The binder covers a largely helical surface of ScpB, a subunit of the SMC-Scp complex, here from Verrucomicrobiae. Along this surface, nonpolar side chains alternate with patches of acidic ones, and the 91-residue minibinder lays two helices across them.

ScpB sequence: MNDSSLDTPLDTIASLIPEMGLSELRALEVTVRVAIQMRSQGDLSTDSPSSPFSRDEEGPGLHDQAAFILEAVDDYDLTLADQALLAAVILAVGHHQDSFSSRDLNDIIEECGRPRVAHITSAIAGLTSRSYLTGSTKALSLSKEGRTKARGLIGMLRRRASAA

Starting binder sequence: SNRELIHQILQVRKFINFLQRMIAKTQRKAAAARGDGKKHAKLLAAVAVIKGLAAFSQQLYNNLMRIRRRDFRRRSRRWMRRHGGRRGRRQ

Co-folded model of the target and the binder:
């Protein structure tokens, strides 16, 4: 009965397994675990806000996206300069800091779960030389160019994470 | 932890992306099977099942993102309280 392989929804789901590489199988494993957690906790919203399948968010703001990437320690491999730039976005855009110190940058990095950057002044110097940051290590500001660079960086990193 | 939550969000998104690829593939198979009514109907039913799974997985993703945004807002407010918010003055 070859046709029985598609007779039930479970048969259809089972037919997906041979199409998965290891990466997709691990994603399935995590997805099932999340589903179990939510059901055991009483769980998924019974209102169907996703009908007609909309993702309610209009896209998070730039500082939210920067924080997400910094917090994803296991999923995004970042240079020290990239970490400093994303931290600057959180301070300037998210916390409305017109001026911030190198210590503020490290506080944000550490708060997101990454180790403090011992030589953050080197990363800052690189960003300053490209005009992404302006000022001194005691009174830095995020430039327009820096904000634009961060937007491009976030887009590139998200594309690379999807391809993996 | 934040680390685990973020990993879960990314993995659920990856699974959704896989399901979208399988929807497209199965739809192409259904189109190719139009001359075989039983096979065509079974393939369309399979597409509907995969779409249902994708929609459910999207609900999981949305819930995880809601949790993360709530936690992020709490941390942001706490940071601003500890650091005076607008600008530190030392003059």

All structures and effects on binding described here are computed by a predictive model, and none is measured. Every mutation is in the binder, and each mutant is compared with the parent, the best design so far.

Asn63→Gln, in the second helix, is expected to leave affinity unchanged. Both amides rest against Met38 of ScpB, and the extra methylene finds no new partner.

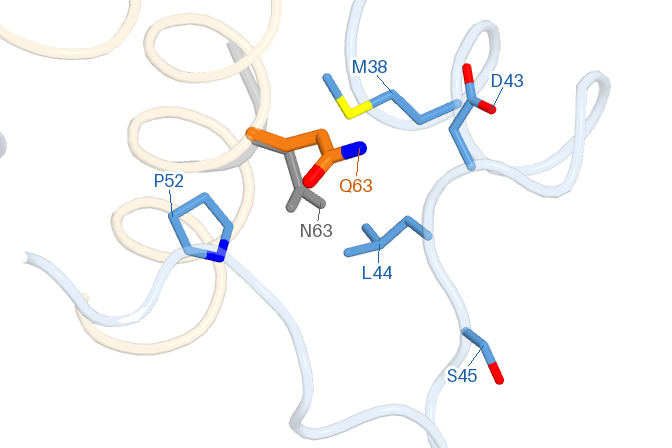
Asn63→Gln near ScpB Met38 and Leu44, with the old side chain gray, the new one orange and target residues blue. Each close-up shows one of several predicted models, with close polar atoms joined by dashes; only those that persist from model to model count as bonds in the text.

Combining Asn2→Lys, Gln8→Tyr, Leu43→Asp and His83→Lys makes no appreciable difference to predicted affinity. Tyr8 covers ScpB's Val30 and Val34, as glutamine did. Lys2 hydrogen-bonds to the target's Glu111 backbone and Lys83 pairs with its Asp104, but binder Ser76 loses its hydrogen bond to ScpB's His95. Gains and losses may cancel.

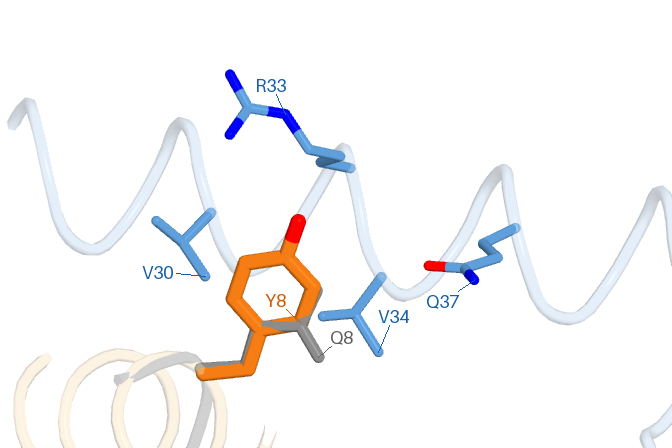
Gln8→Tyr beside ScpB Val30 and Val34.

Phe56→Tyr is expected to be neutral. The second-helix ring keeps its contact with ScpB's Ala35 but leaves Leu44, and the added hydroxyl makes no hydrogen bond to the target.

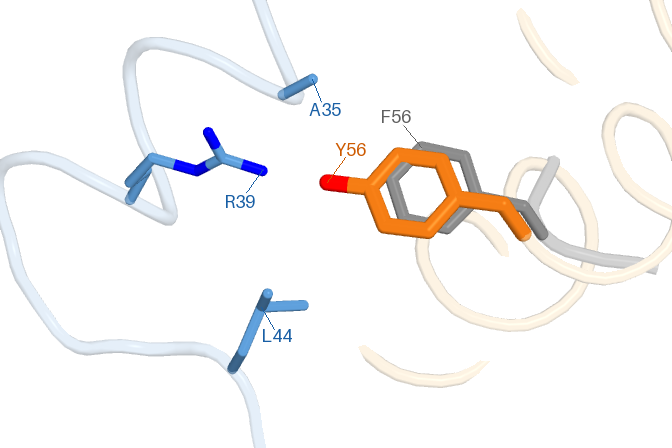
Phe56→Tyr with ScpB Ala35, Arg39 and Leu44.

With Ile6→Arg, Met22→Tyr, Lys42→Asn and Arg69→Asn, predicted affinity again holds steady. Arg6 occupies isoleucine's site on ScpB's Phe68, Glu71 and Ala72, presumably using its aliphatic stem, and Tyr22 keeps methionine's partners. Salt bridges from binder positions 42 and 68 to target Asp7 and Asp64, respectively, disappear at no net cost.

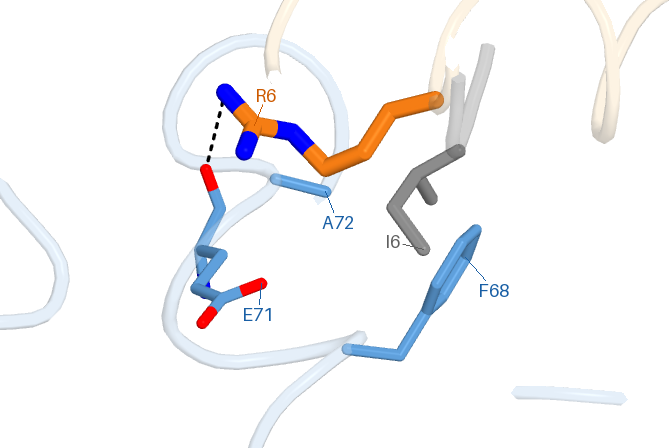
Ile6→Arg against ScpB Phe68, Glu71 and Ala72.

Arg13→Gln is expected to have little effect on affinity. It removes a first-helix positive charge lying near ScpB's Arg158, but glutamine makes no lasting contact in exchange. Any repulsion was probably weak.

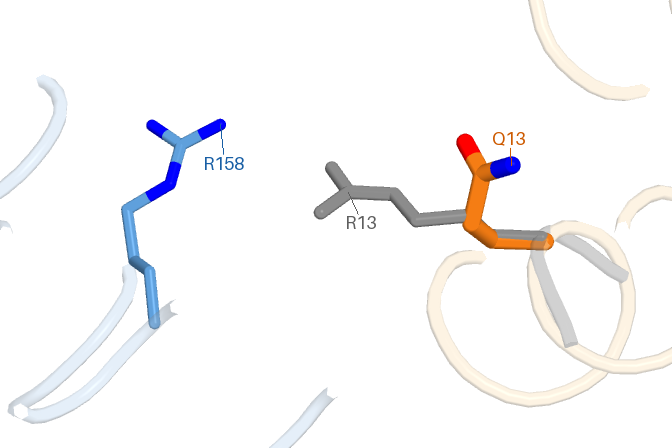
Arg13→Gln near ScpB Arg158.

The mutant carrying Phe15→Trp, Met22→Gln, Phe72→Tyr and Trp79→Ile is predicted to bind about as well as the parent. Trp15 retains the contacts with ScpB's Ala27, Leu28 and Thr31 and reaches Met20, while Gln22 and Tyr72 keep their predecessors' partners. The smaller Ile79 gives up target Leu91 and Gln97 but stays on His95 and Ile108.

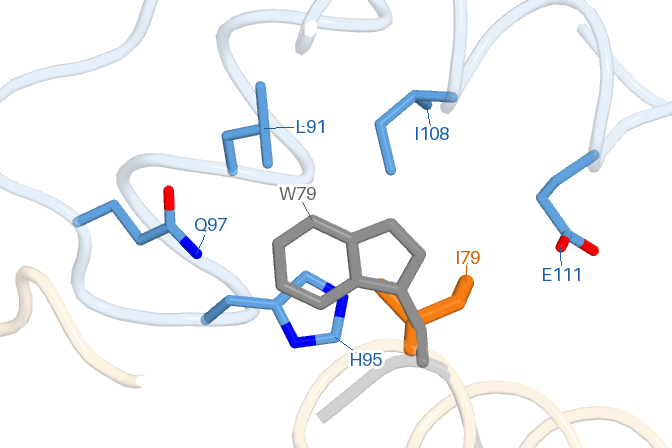
Trp79→Ile among ScpB Leu91, His95 and Ile108.

Asn2→Trp, Leu10→Val, Arg21→Tyr and Trp79→Asn together also leave expected affinity where it was. Asn79 abandons tryptophan's packing site, and Tyr21 cannot keep arginine's salt bridge to ScpB's Glu24. Val10 still meets the target's Phe68, and new hydrogen bonds, including one from Trp2 to its Glu71, may compensate. The large ring at position 79 appears dispensable in this combination.

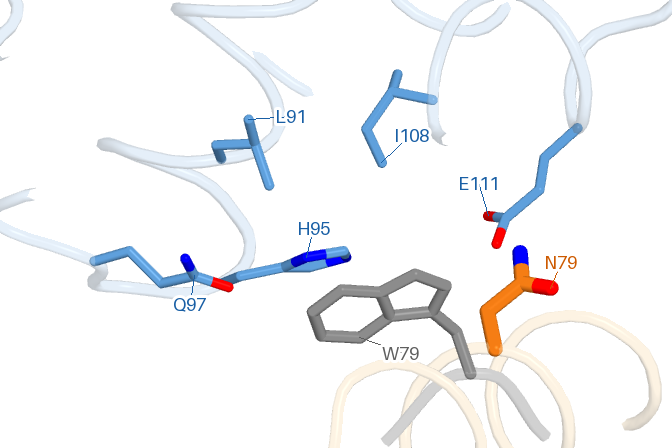
Trp79→Asn near ScpB Leu91, His95 and Ile108.

Arg68→Ala is expected to reduce affinity. This second-helix arginine forms salt bridges with ScpB's Asp64 and Glu71, hydrogen-bonds to the Asp64 backbone and lies against the Phe68 ring. Alanine does none of this. Arginine's charged tip and long stem seem well matched to a site where acids flank an aromatic residue.

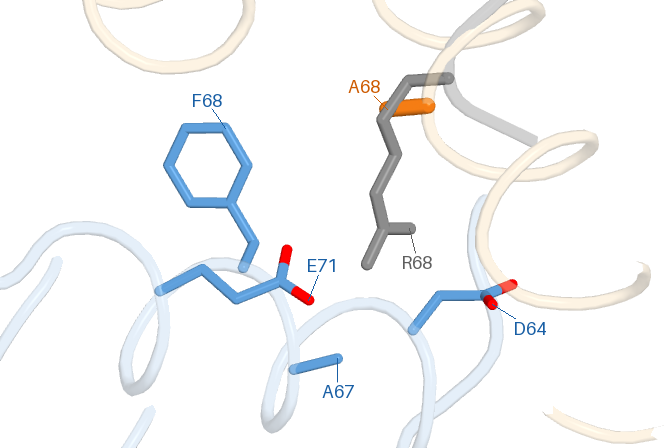
Arg68→Ala facing ScpB Asp64, Phe68 and Glu71.

The set Gln8→His, Asn17→Lys, Arg69→Gln and Phe72→Tyr is expected to enhance affinity, and this mutant becomes the parent. Gln69 hydrogen-bonds to ScpB's Asp64, which arginine only grazed. His8 stays on target Val30 and Val34, Tyr72 stays on His63 and Ala67, and Lys17 has no stable partner. The new hydrogen bond is a plausible cause, although no mutation is isolated here.

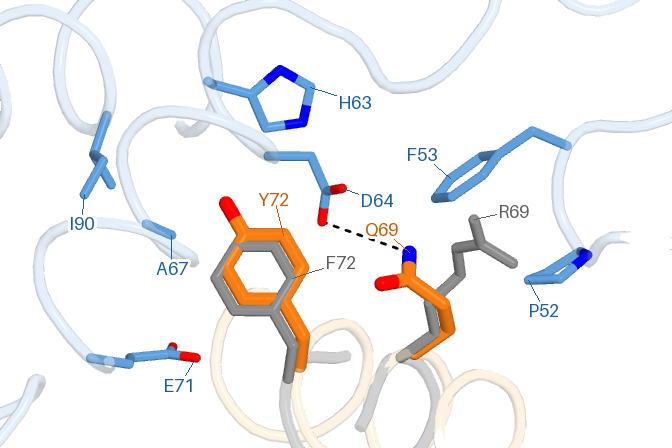
Phe72→Tyr and Arg69→Gln beside ScpB His63, Asp64 and Ala67.

Lys14→Tyr, Met65→Ser, Gln69→Val and Arg82→His are together expected to reduce affinity. Valine cannot sustain the hydrogen bond to ScpB's Asp64, and binder Arg68 loses its salt bridge to the same residue. His82 drops a salt bridge to target Glu111, while Tyr14 switches its hydrogen bond from Ser23 to Glu24. Weaker engagement of Asp64 may contribute to the decline.

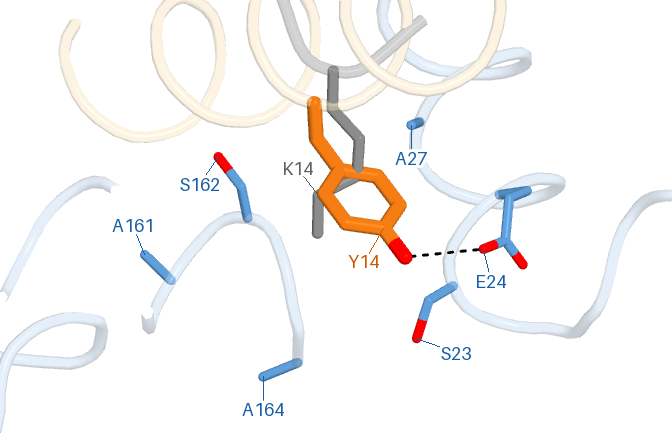
Lys14→Tyr with ScpB Ser23, Glu24 and Ala27.

A reduction in affinity is also expected from Arg66→Met, Tyr72→Asn, Arg82→Tyr and Arg87→Met. Asn72 no longer covers ScpB's His63 and Ala67, and position 82 loses its salt bridge. The hydrogen bonds from binder Gln69 and Ser76 vanish too. New packing by Met66 on target Asp47 apparently cannot offset these losses.

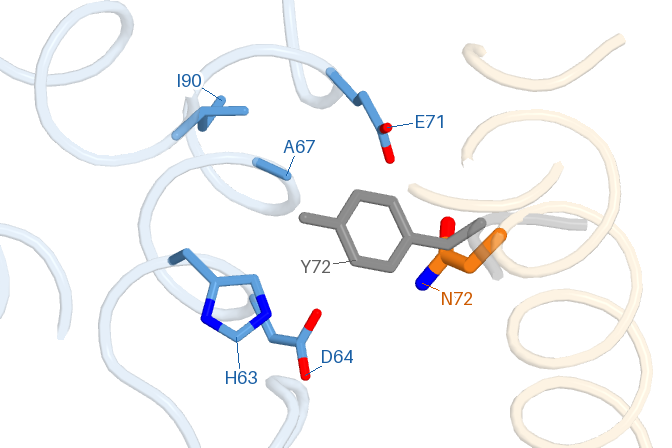
Tyr72→Asn near ScpB His63, Asp64 and Ala67.

Arg68→Asn is expected to reduce affinity. The short, neutral amide only brushes ScpB's Phe68 and Glu71, and both salt bridges are gone. Taken with the alanine mutant, this suggests that the site needs reach and positive charge, and that polarity alone is insufficient.

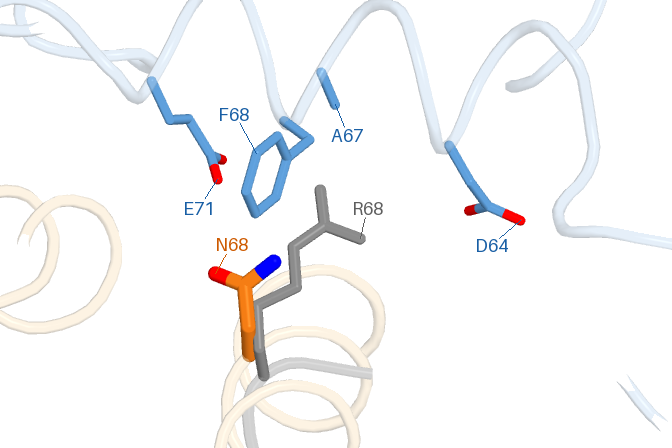
Arg68→Asn facing ScpB Asp64, Phe68 and Glu71.

Introducing Ile6→Met, Ile9→Gln, Phe15→His and Leu19→Gln into the first helix lowers expected affinity. Met6 leaves ScpB's Phe68, Gln9 places an amide against that ring, and His15 brings a more polar ring to Ala27, Leu28 and Thr31. Binder Gln11 also loses a hydrogen bond, and binder Arg68 a salt bridge. Making a nonpolar face more polar probably weakens its packing, though the mutations cannot be judged separately.

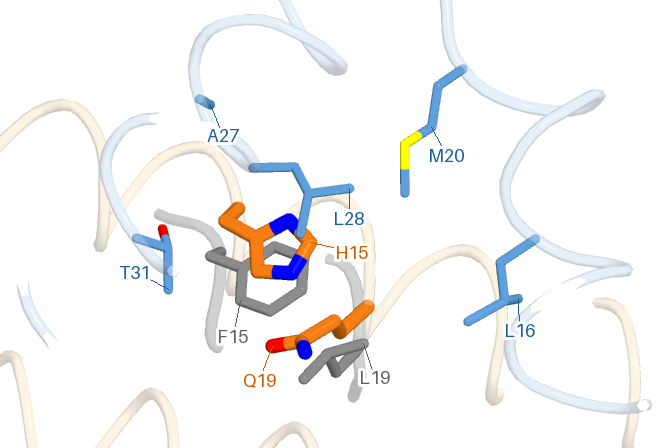
Phe15→His and Leu19→Gln near ScpB Leu16, Ala27, Leu28 and Thr31.

Asn2→Ser, Lys14→Val, Arg75→Lys and Arg82→Lys are expected to leave affinity essentially intact. Lys75 preserves the salt bridge to ScpB's Glu71. Val14 still touches target Ala27 but forfeits the hydrogen bond to Ser23, and Lys82 loses the pairing with Glu111. These two interactions are therefore unlikely to explain the earlier declines by themselves.

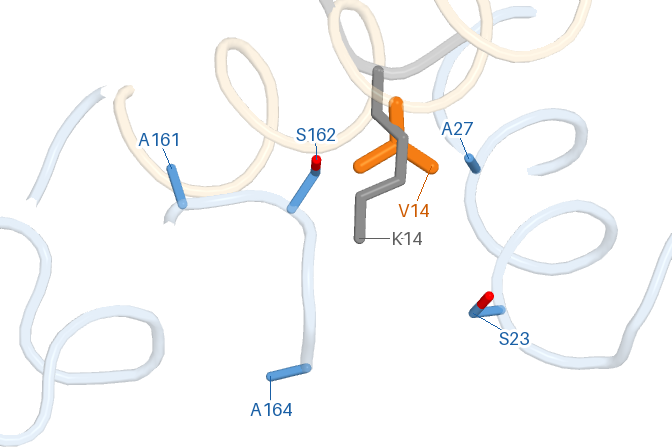
Lys14→Val beside ScpB Ser23 and Ala27.

Ile6→Val is expected to enhance affinity, and it is carried forward into a new parent. Valine touches the same ScpB residues as isoleucine: Phe68, Glu71 and Ala72. The contacts thus do not explain the gain, which may reflect a subtle improvement in fit.

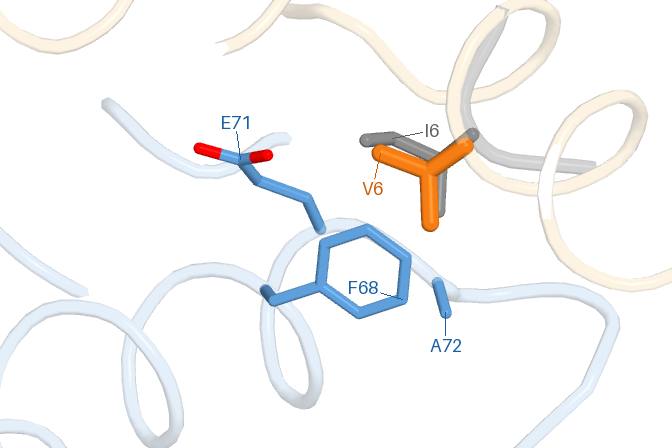
Ile6→Val against ScpB Phe68, Glu71 and Ala72.

Lys25→Asn, Ile50→Lys, Arg68→Glu and Gln69→Asn together are expected to reduce affinity sharply. The binder is modelled in a different position, with Glu68 and Asn69 engaging ScpB's Arg158. Asn25 loses the salt bridge to target Glu19, and Lys50 scarcely reaches Thr12 and Leu16, where isoleucine packed. In the old position, Glu68 would face two acids, so repulsion may help drive the shift.

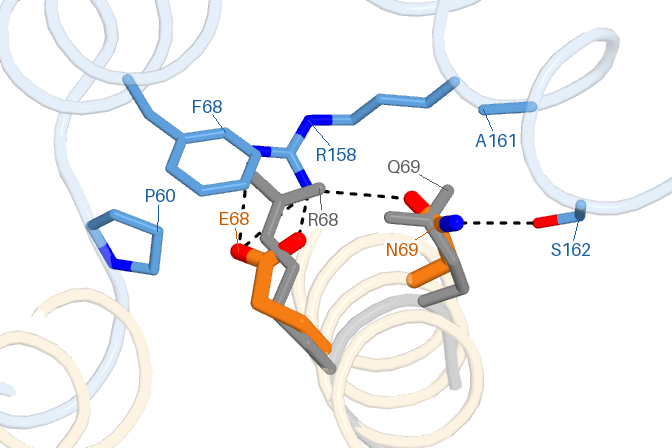
Arg68→Glu and Gln69→Asn with ScpB Phe68, Arg158 and Ser162, the old binder superimposed on the new pose.

The best design overall carries Ile6→Val, Gln8→His, Asn17→Lys, Arg69→Gln and Phe72→Tyr. Its interface is predicted with confidence, and its expected affinity is far above that of the starting binder.

Final binder sequence: SNRELVHHILQVRKFIKFLQRMIAKTQRKAAAARGDGKKHAKLLAAVAVIKGLAAFSQQLYNNLMRIRQRDYRRRSRRWMRRHGGRRGRRQ

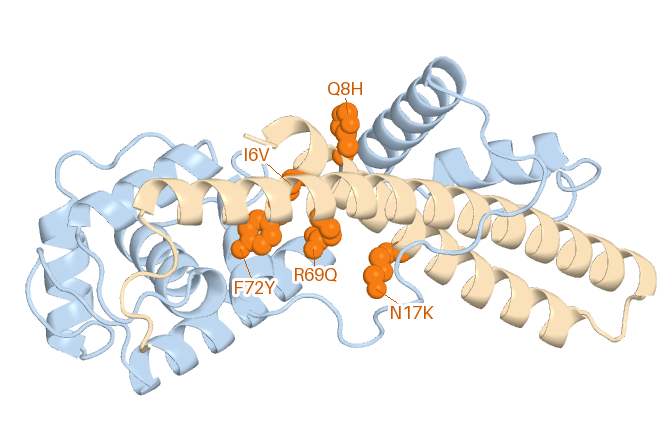
The final complex, with ScpB pale blue, the binder pale orange and side chains that differ from the start as orange spheres.

For this target, the predictions most clearly favor arginine at binder position 68, spanning ScpB's Asp64 and Glu71 beside its Phe68, and valine over isoleucine at position 6. Evidence from combined mutations also supports glutamine at 69 to hydrogen-bond with the target's Asp64, an aromatic ring at 72 over its His63 and Ala67, and nonpolar side chains at 9, 15 and 50. Position 75 keeps its salt bridge with either arginine or lysine, and positions 13, 22, 56, 63 and 79 accept the substitutions tried. The changes to avoid are a short, neutral or acidic residue at 68 and, less certainly, a polar replacement for any of those packing residues.